Fitting a minibinder to UreF

On the urease accessory protein UreF from Vibrio parahaemolyticus, helices and loops form a surface where hydrophobic side chains lie among histidines, glutamates and exposed backbone groups. An 87-residue minibinder covers this patch, mainly with its third and fourth helices. All structures and binding outcomes here are computed, and none has been measured.

Target sequence: MLTDLRLYQLISPSLPVGAFTYSQGLEWAIEKGWVKDEQSLALWLTSQMQGSLATLEIPILIQLHHLLGVQNYEKAQYWCDFIVASRETKELRIEERQRGAAFAKLLPQLGIDLSERTFPLVNQTQVAAFALAAEKWEIPLVKLCSAYMWSWLENAVMAGVKLIPLGQTAGQKLLIDLTKFVPEVIEKSMRWPCDRIGSFTPAQVIASCQHETQYTRLFRS

Starting binder: SRKELMIEMMEEIIKLMKEEGGKEINELRKELEDILKELKKSKTKEEYNKVLLKVREVLYFLERIGASEEIVEKMYDLVKEFKKAIQ

A model of the two together, with the target as the first chain:
């Protein structure tokens, strides 16, 4: 019960951490007329969930949760660098770091102390902030992934409500519909091979560190 | 004692993993059985922390393969007890 309440705090829309890192492409898509109503917003967000969320964002969150728990800060830094580098524009990378910095100020106030090893990770990206908080609060991976996707979806849908615009009731109905995809996205992310993270992006700078893990040993007879 | 409690908890988890079965679960169970042997020999906070890191590795893979909620919850309870032993 307490872990669920801590999770609700982490995903609260009232957290002072900003919102638009994941929805910047949405703003442009609305401006171009590609996203203009509930149906086109649903298609846009579903595509993001099944693509970058399932194969990049959530897999990195899973890695960071584990790596922070076992205190492998070198590999955690690698994935933080990877996710920041995956943001398509300078503006998106700046917003990622700004949101990370906001979390770095917030987490100690919630009782999650940052060390000289964890501060730079959280300060760099919100993904590390979610991972560290979940590790400290002992939140299971399935719950962490679900909460992260809820926060992402709620943020993106509310951006659509403002910008298209949509009615608030339409936004809530859309959230009900889109969250039906969360279980399959989590299952895909849980099985996503480490060496294929970000495989749908043109950048392949960090692919060389794949398949060194004890994971291969545990899944072989 | 806390060590005895952690041993009992780990033995209970191993029993649940046997009941659940499956190739991936059984491979992780064998790993946890080796970790249990190491726990029985452990005396210092440093040794307990070393065991804890191995327990966390098994927990990570259990979560990724979709082990039952009961096994996962008991593994998190075990991690909590290790943290108390190391404080």
């Amino acid at each position: 019960m307490l872990t669920d309440l801590r999770l609700y705090q982490l995903i609260s829309p009232s957290l002072p951490v900003g919102a638009f890192t994941y929805s910047q492409g949405l703003e442009w898509a609305i401006e171009k007329g590609w996203v203009k109503d509930e149906q086109s917003l649903a298609l846009w967000l579903t595509s993001q969930m099944q693509g970058s969320l399932a194969t990049l964002e959530i897999p990195i969150l899973i890695q960071l949760h584990h790596l922070l728990g076992v205190q492998n800060y070198e590999k955690a830094q690698y994935w933080c660098d990877f996710i920041v580098a995956s943001r398509e524009t300078k503006e998106l990378r700046i917003e990622e770091r700004q949101r990370g910095a906001a979390f770095a100020k917030l987490l100690p106030q919630l009782g999650i102390d940052l060390s000289e090893r964890t501060f730079p990770l959280v300060n760099q990206t919100q993904v590390a902030a979610f991972a560290l908080a979940a590790e400290k609060w002992e939140i299971p991976l399935v719950k962490l992934c679900s909460a992260y996707m809820w926060s992402w979806l709620e943020n993106a849908v509310m951006a659509g409500v403002k910008l298209i615009p949509l009615g608030q009731t339409a936004g809530q109905k859309l959230l009900i519909d889109l969250t039906k995809f969360v279980p399959e996205v989590i299952e895909k992310s849980m099985r996503w091979p480490c060496d294929r993270i970000g495989s749908f992006t043109p950048a392949q700078v960090i692919a060389s560190c794949q398949h060194e893990t004890q994971y291969t040993r545990l899944f072989r007879s | 004692s806390r060590k005895e409690l952690m041993i009992e908890m780990m033995e209970e988890i191993i029993k649940l993993m046997k009941e659940e079965g499956g190739k991936e679960i059984n491979e992780l169970r064998k790993e946890l059985e080796d970790i249990l042997k190491e726990l029985k020999k452990s005396k210092t906070k440093e040794e307990y922390n070393k065991v804890l890191l191995k327990v966390r590795e098994v927990l990570y893979f259990l979560e990724r393969i979709g082990a039952s909620e009961e096994i996962v919850e008991k593994m998190y309870d075990l991690v909590k007890e290790f943290k108390k032993a190391i404080q």

At the outset, the binder's helix 3 lies against target Gln63, His66, Gly69 and Val70, while helix 4 meets the target loop from Glu138 to Pro140. Each candidate makes substitutions in the working design, the best binder so far, and is compared with it. Substitutions carry forward only when the candidate does better.

Problem: Should Tyr60→Phe be avoided?

Solution: Not necessarily; it is predicted to be neutral, so the working design stays. Without its hydroxyl, this helix 3 ring gives up a hydrogen bond to target Gln63, but adds target Ile62 and Leu141 to its contact with target His66. The nonpolar gain may offset the polar loss.

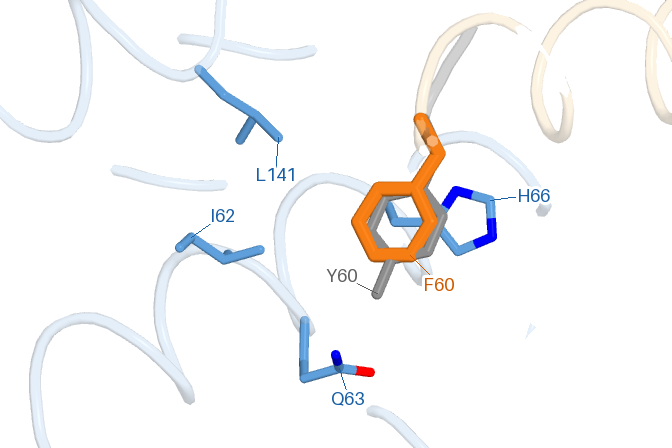
Tyr60→Phe, with the old side chain gray, the new one orange, and target Ile62, Gln63, His66 and Leu141 blue. Only one of the repeated predictions is pictured each time, with dashes for its possible hydrogen bonds; the text follows the consensus of the predictions, so the two can differ.

Problem: Does Tyr60→Phe together with Glu73→Tyr leave affinity intact?

Solution: Predicted affinity actually increases, and both substitutions carry forward. Phe60 sits as it did alone. On helix 4, Glu73 had no lasting partner, whereas tyrosine rests on target Pro140 and hydrogen-bonds to target Lys143. Since Phe60 alone is neutral, the gain points to Tyr73, plausibly because aromatic rings fit well against proline.

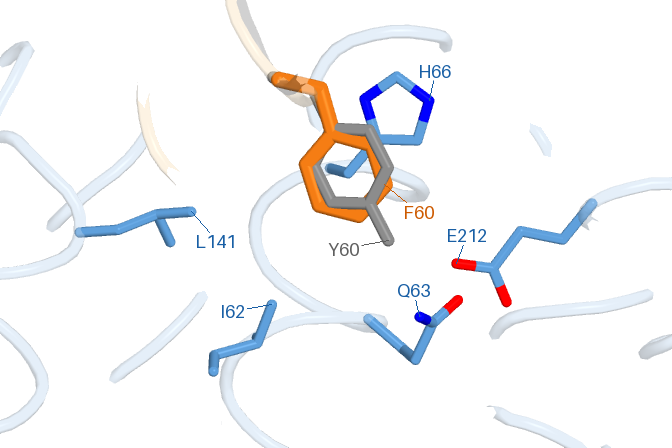
Tyr60→Phe among target Ile62, Gln63, His66, Leu141 and Glu212.

Problem: Would Phe60→Tyr now be a gain or a loss for binding?

Solution: Neither one, by prediction, so Phe60 stays. Tyrosine recovers the hydrogen bond to target Gln63 and lets go of target Ile62 and Leu141. The two rings appear interchangeable with Tyr73 present too.

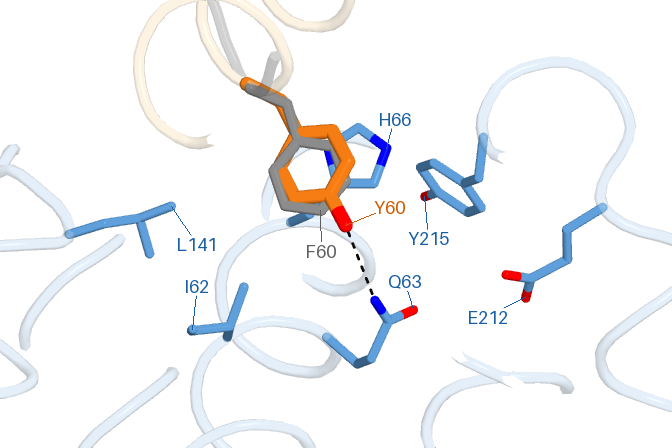
Phe60→Tyr beside target Ile62, Gln63, His66 and Leu141.

Problem: Can the Leu28→Trp candidate out-bind the working design?

Solution: No, it is predicted to fall short. Leu28 on helix 2 touches target Leu218, but tryptophan finds no stable contact, and binder Glu57 comes away from target His66. The larger ring may not fit where leucine does.

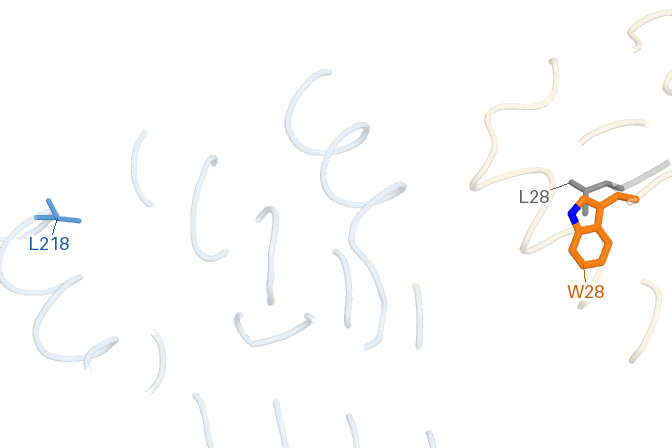
Leu28→Trp near target Leu218.

Problem: Does Tyr73→Glu with Tyr76→Thr improve complementarity at the interface?

Solution: No, predicted binding worsens greatly. Both helix 4 rings had covered target Pro140, with Tyr76 also meeting target Glu138. The candidate cannot be placed reliably, so its contacts are unknown. Stripping the aromatic cover from this loop is a likely cause, though the two effects cannot be separated.

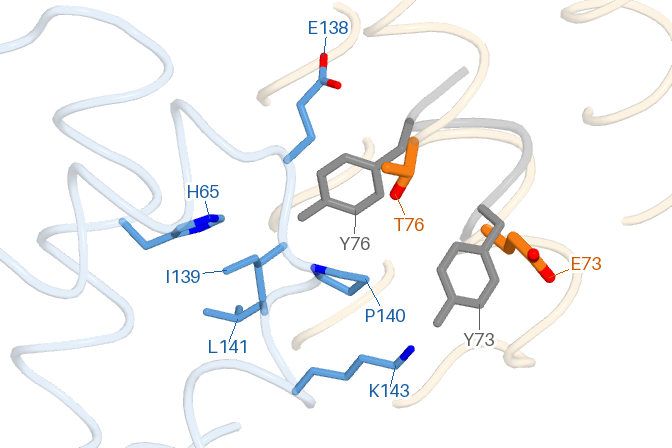
Tyr73→Glu and Tyr76→Thr by target Glu138, Ile139, Pro140 and Lys143.

Problem: Is Lys80→Arg a substitution you would regret ordering?

Solution: Not really; computed binding is about the same, and Lys80 stays. Either positive side chain reaches from helix 4 to form a salt bridge with target Glu138. Arginine loses the close packing there, and binder Leu28 leaves target Leu218, at no evident cost.

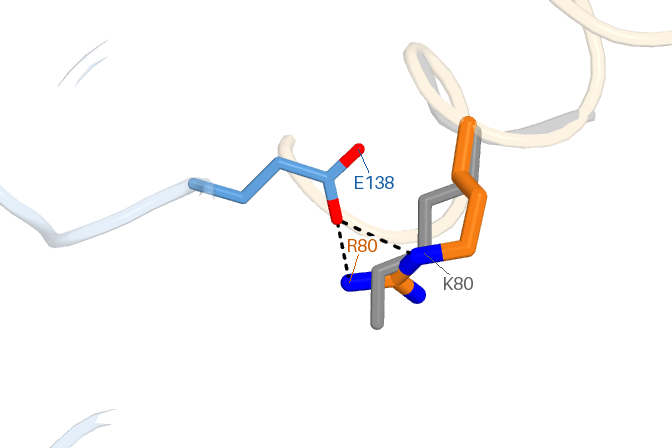
Lys80→Arg opposite target Glu138.

Problem: Should the pairing of Glu20→Tyr and Leu53→Ile be avoided?

Solution: No, it boosts predicted binding, and both join the working design. Position 20 on helix 1 has no consistent target contact either way, and Ile53 on helix 3 meets target Val70 as leucine did. Elsewhere, binder Asn49 and Lys83 gain hydrogen bonds to target Gln71 and the target Glu135 backbone, respectively, while other contacts lapse, including binder Lys80's salt bridge. The contacts do not reveal which substitution helps.

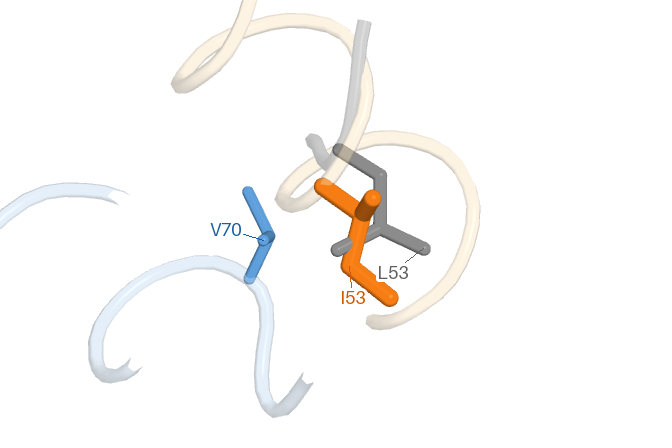
Leu53→Ile against target Val70.

Problem: Does Phe60→Val with Lys83→Arg leave affinity intact?

Solution: No, predicted affinity drops sharply, and the binder shifts. Valine still touches target His66 but no longer reaches target Ile62 or Leu141. Arg83 on helix 4 keeps the salt bridges to target Glu135 and Glu138 and adds a hydrogen bond to the target Lys136 backbone. The missing ring is the likelier cause, although neither substitution is tested alone.

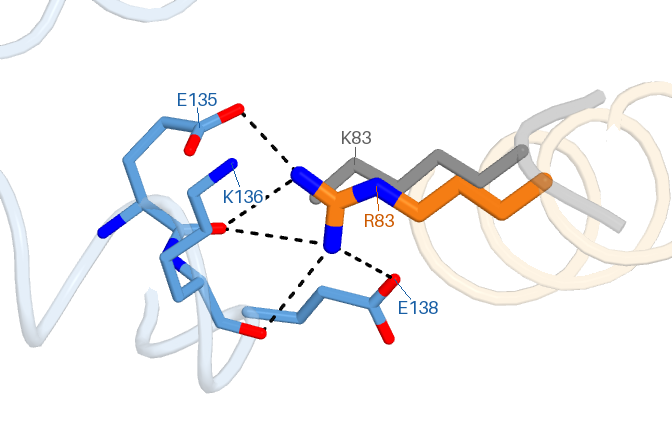
Lys83→Arg with target Glu135, Lys136 and Glu138.

Problem: Would Arg64→Ile plus Tyr73→Phe be a gain or a loss?

Solution: Neither is predicted, so the working design stands. On helix 3, isoleucine trades a hydrogen bond to the target Met190 backbone and a salt bridge to target Glu212 for nonpolar contact with that methionine. Phe73 keeps target Pro140 but loses the bond to target Lys143. The ring may matter more than its hydroxyl, unless the two substitutions cancel.

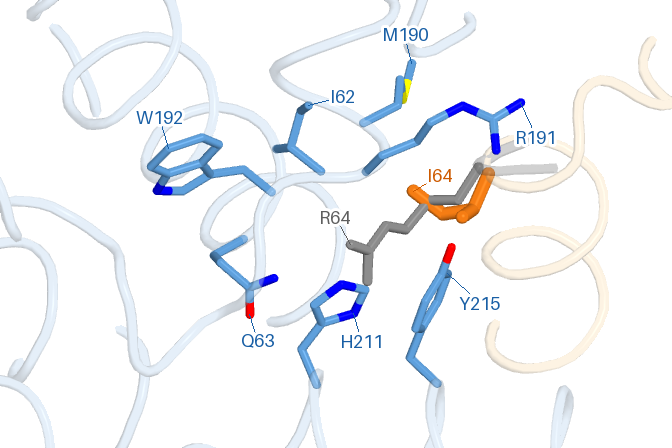
Arg64→Ile near target Ile62, Met190, Arg191 and Trp192.

Problem: Can the Tyr76→Asn candidate out-bind the working design?

Solution: No, it falls far short in the prediction. Tyr76 lies against target His65, Glu138, Ile139 and Pro140, and the small, polar asparagine holds none of them. The binder moves, and its Phe60 and Glu63 lose interactions with target Leu141. This lone substitution suggests that Tyr76 helps seat both helices.

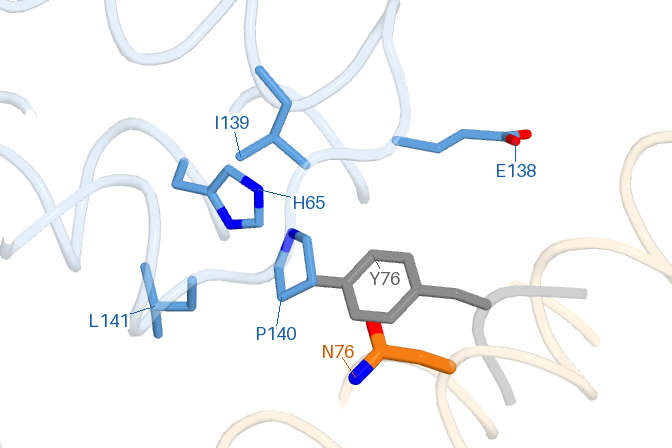
Tyr76→Asn beside target His65 and the target stretch from Glu138 to Leu141.

Problem: Does Leu52→Met improve complementarity with the target?

Solution: Yes, modelled binding improves, and Met52 carries forward. Leucine at this helix 3 position has no regular target contact, while the longer, flexible methionine just grazes target Gly69 and Gln71. Binder Arg64 also regains a hydrogen bond to the target Trp192 backbone, as binder Glu57 leaves target His66. Such small changes explain the gain only partly.

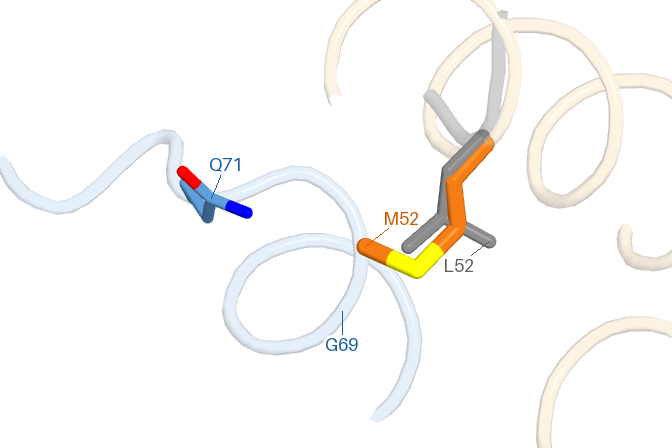
Leu52→Met near target Gly69 and Gln71.

Problem: Would you regret ordering Ile53→Ser with Tyr76→Phe?

Solution: Probably; binding is expected to get much worse. Serine loses target Val70, and Phe76 keeps target Glu138 and Pro140 but not target His65 or Ile139. The binder settles differently, and new contacts, including a salt bridge from its Glu24 to target Arg191, apparently do not compensate. Either substitution could be responsible.

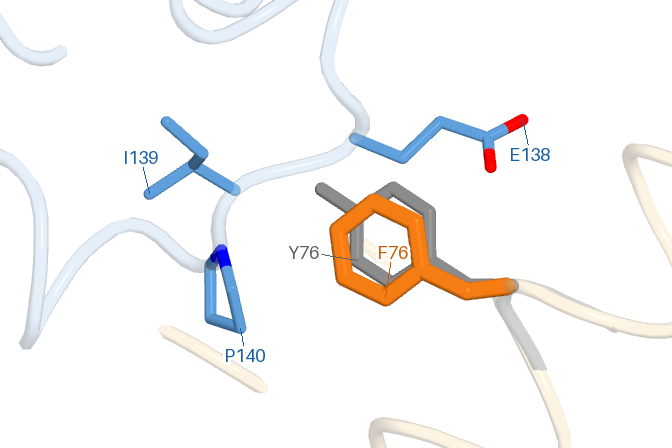
Tyr76→Phe by target Glu138, Ile139 and Pro140, with the old binder overlaid on the new pose.

Problem: Should Ile53→Phe be avoided?

Solution: Yes, predicted binding drops. The ring reaches target Gln71 as well as target Val70, but the binder is displaced: its Asn49 loses the bond to target Gln71, and its Tyr76 loses target His65 and Ile139. Extra bulk here seems to disturb the fit elsewhere.

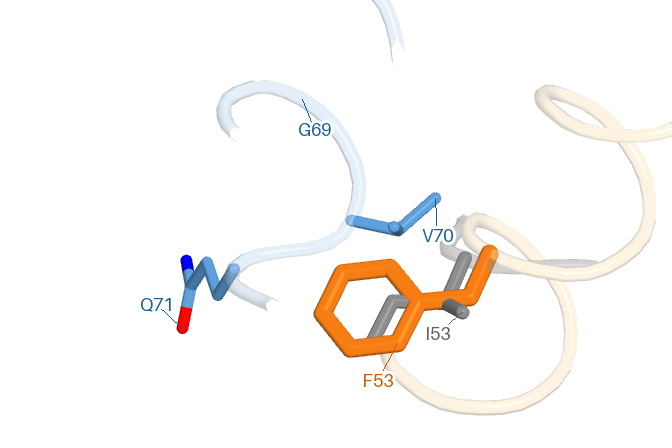
Ile53→Phe with target Gly69, Val70 and Gln71.

Problem: With Met52 in place, does Tyr76→Asn leave affinity intact?

Solution: No, computed affinity again drops steeply. Asparagine keeps none of the tyrosine's contacts, the binder moves, and its Tyr73 also comes off target Pro140. Met52 evidently cannot make up for the missing ring.

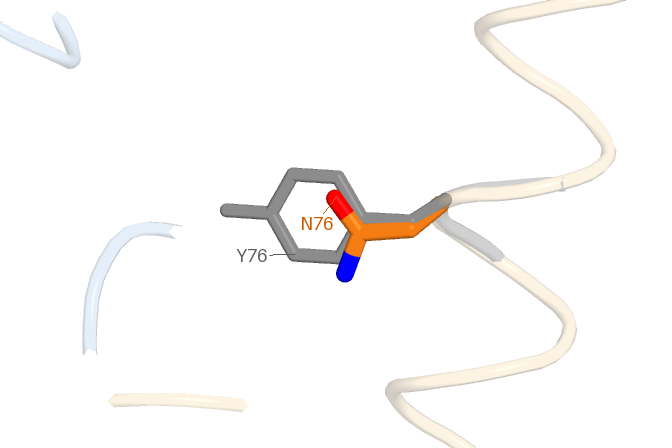
Tyr76→Asn, with the old binder overlaid on the new pose and no target residue near enough to draw.

Problem: Would Asn49→Tyr with Tyr76→Phe be a gain or a loss?

Solution: A predicted loss. On helix 3, Tyr49 replaces the hydrogen bond to target Gln71 with only a light brush against that residue and target Val70. The binder shifts, and Phe76 again misses target His65 and Ile139. This hints that the Tyr76 hydroxyl matters, but Phe76 is never tested alone.

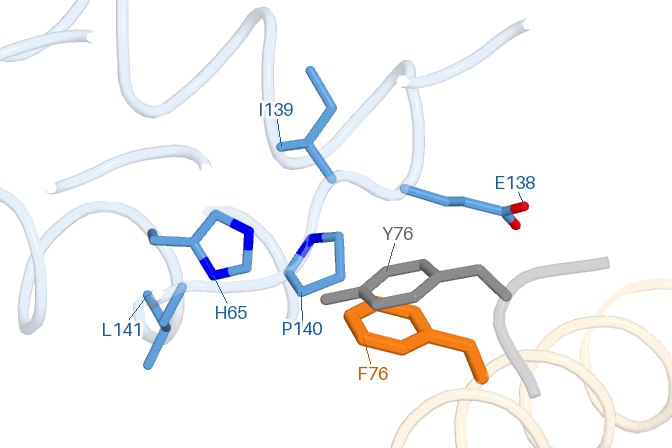
Tyr76→Phe among target His65, Glu138, Ile139, Pro140 and Leu141.

Problem: Can a candidate with Phe60→Ser and Glu63→His out-bind the working design?

Solution: No, it is predicted to fall far short, with no dependable placement on the target. Binder Phe60 and Glu63, neighbours on helix 3, had both touched target Leu141, the glutamate also hydrogen-bonding to its backbone. Changing both plausibly undoes this hold, though their shares are unknown.

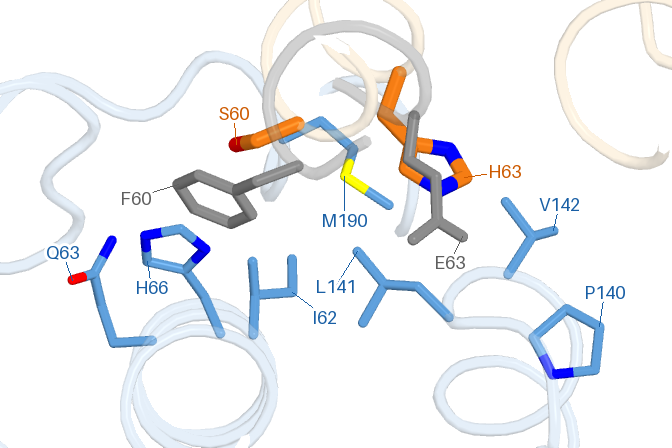
Phe60→Ser and Glu63→His near target Ile62, His66, Pro140 and Leu141.

Problem: Does Arg56→Thr with Tyr76→Trp improve complementarity?

Solution: No, modelled binding is far worse. On helix 3, the short, neutral threonine touches target Gly69 and Val70 but loses arginine's salt bridge to target Glu135 and hydrogen bond to the target Gly69 backbone. Trp76 keeps most of the tyrosine's partners, exchanging target Ile139 for target Glu135. Lost charge pairing, added bulk or both may be to blame.

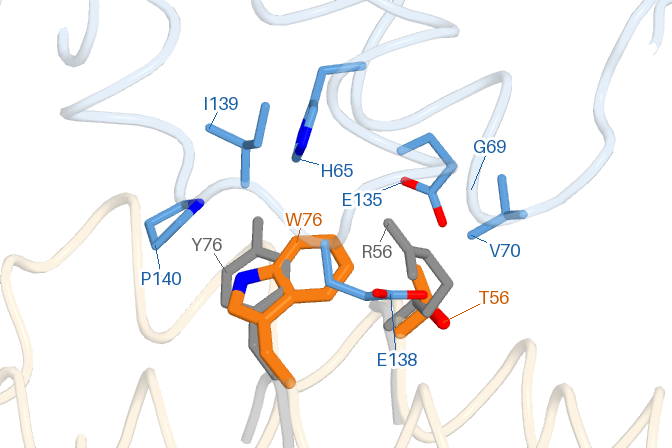
Arg56→Thr and Tyr76→Trp with target His65, Gly69, Val70, Glu135 and Pro140.

Problem: Would you regret ordering Arg56→Ser with Phe60→Ile?

Solution: Probably; predicted binding gets much worse, and the binder's position is too uncertain to read contacts from. Serine lacks the charge that paired with target Glu135, and isoleucine lacks the broad ring that spanned target Ile62, His66 and Leu141. Both losses may contribute.

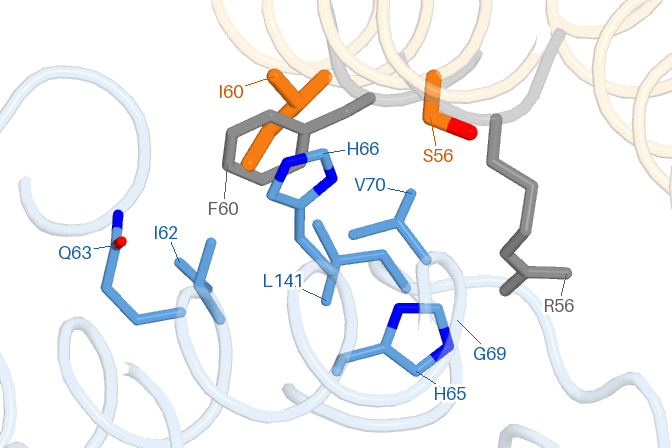
Arg56→Ser and Phe60→Ile by target Ile62, His66, Gly69, Val70 and Leu141.

The best design overall carries Glu20→Tyr, Leu52→Met, Leu53→Ile, Tyr60→Phe and Glu73→Tyr. It is predicted to bind far better than the starting binder, with a confidently modelled interface.

Final binder: SRKELMIEMMEEIIKLMKEYGGKEINELRKELEDILKELKKSKTKEEYNKVMIKVREVLFFLERIGASEEIVYKMYDLVKEFKKAIQ

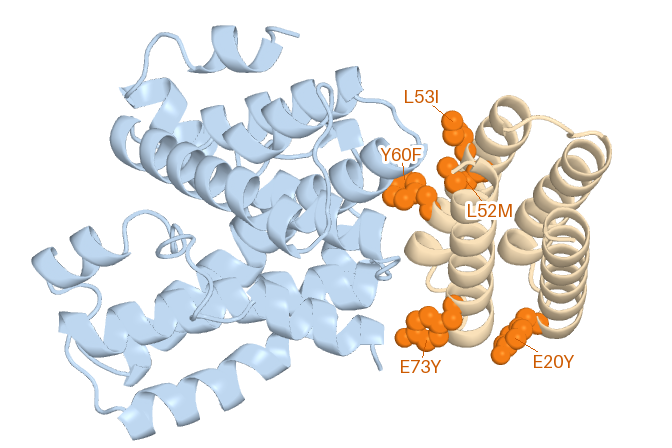
The whole final complex, with the target pale blue, the binder pale orange and the side chains that differ from the start as orange spheres.

The predictions favor a binder that lays aromatic rings on two patches. Over the target loop around Pro140, binder Tyr76 has the clearest support, joined by a ring at binder position 73, where phenylalanine may serve as well as tyrosine. Against target His66, binder position 60 takes either of those rings. Beside target Val70, a medium aliphatic side chain such as isoleucine suits binder position 53, with methionine preferred to leucine at 52.

Around these patches, the favored design keeps polar partners, though their individual worth is less certain: binder Arg56 and Lys83 facing the target's glutamates, Glu63 at the target Leu141 backbone, and Asn49 at target Gln71. Binder position 80 accepts lysine or arginine. The predictions argue against bulky rings at binder positions 28 and 53, against replacing Tyr76, and, on the evidence of paired substitutions, against shrinking binder positions 56 and 60.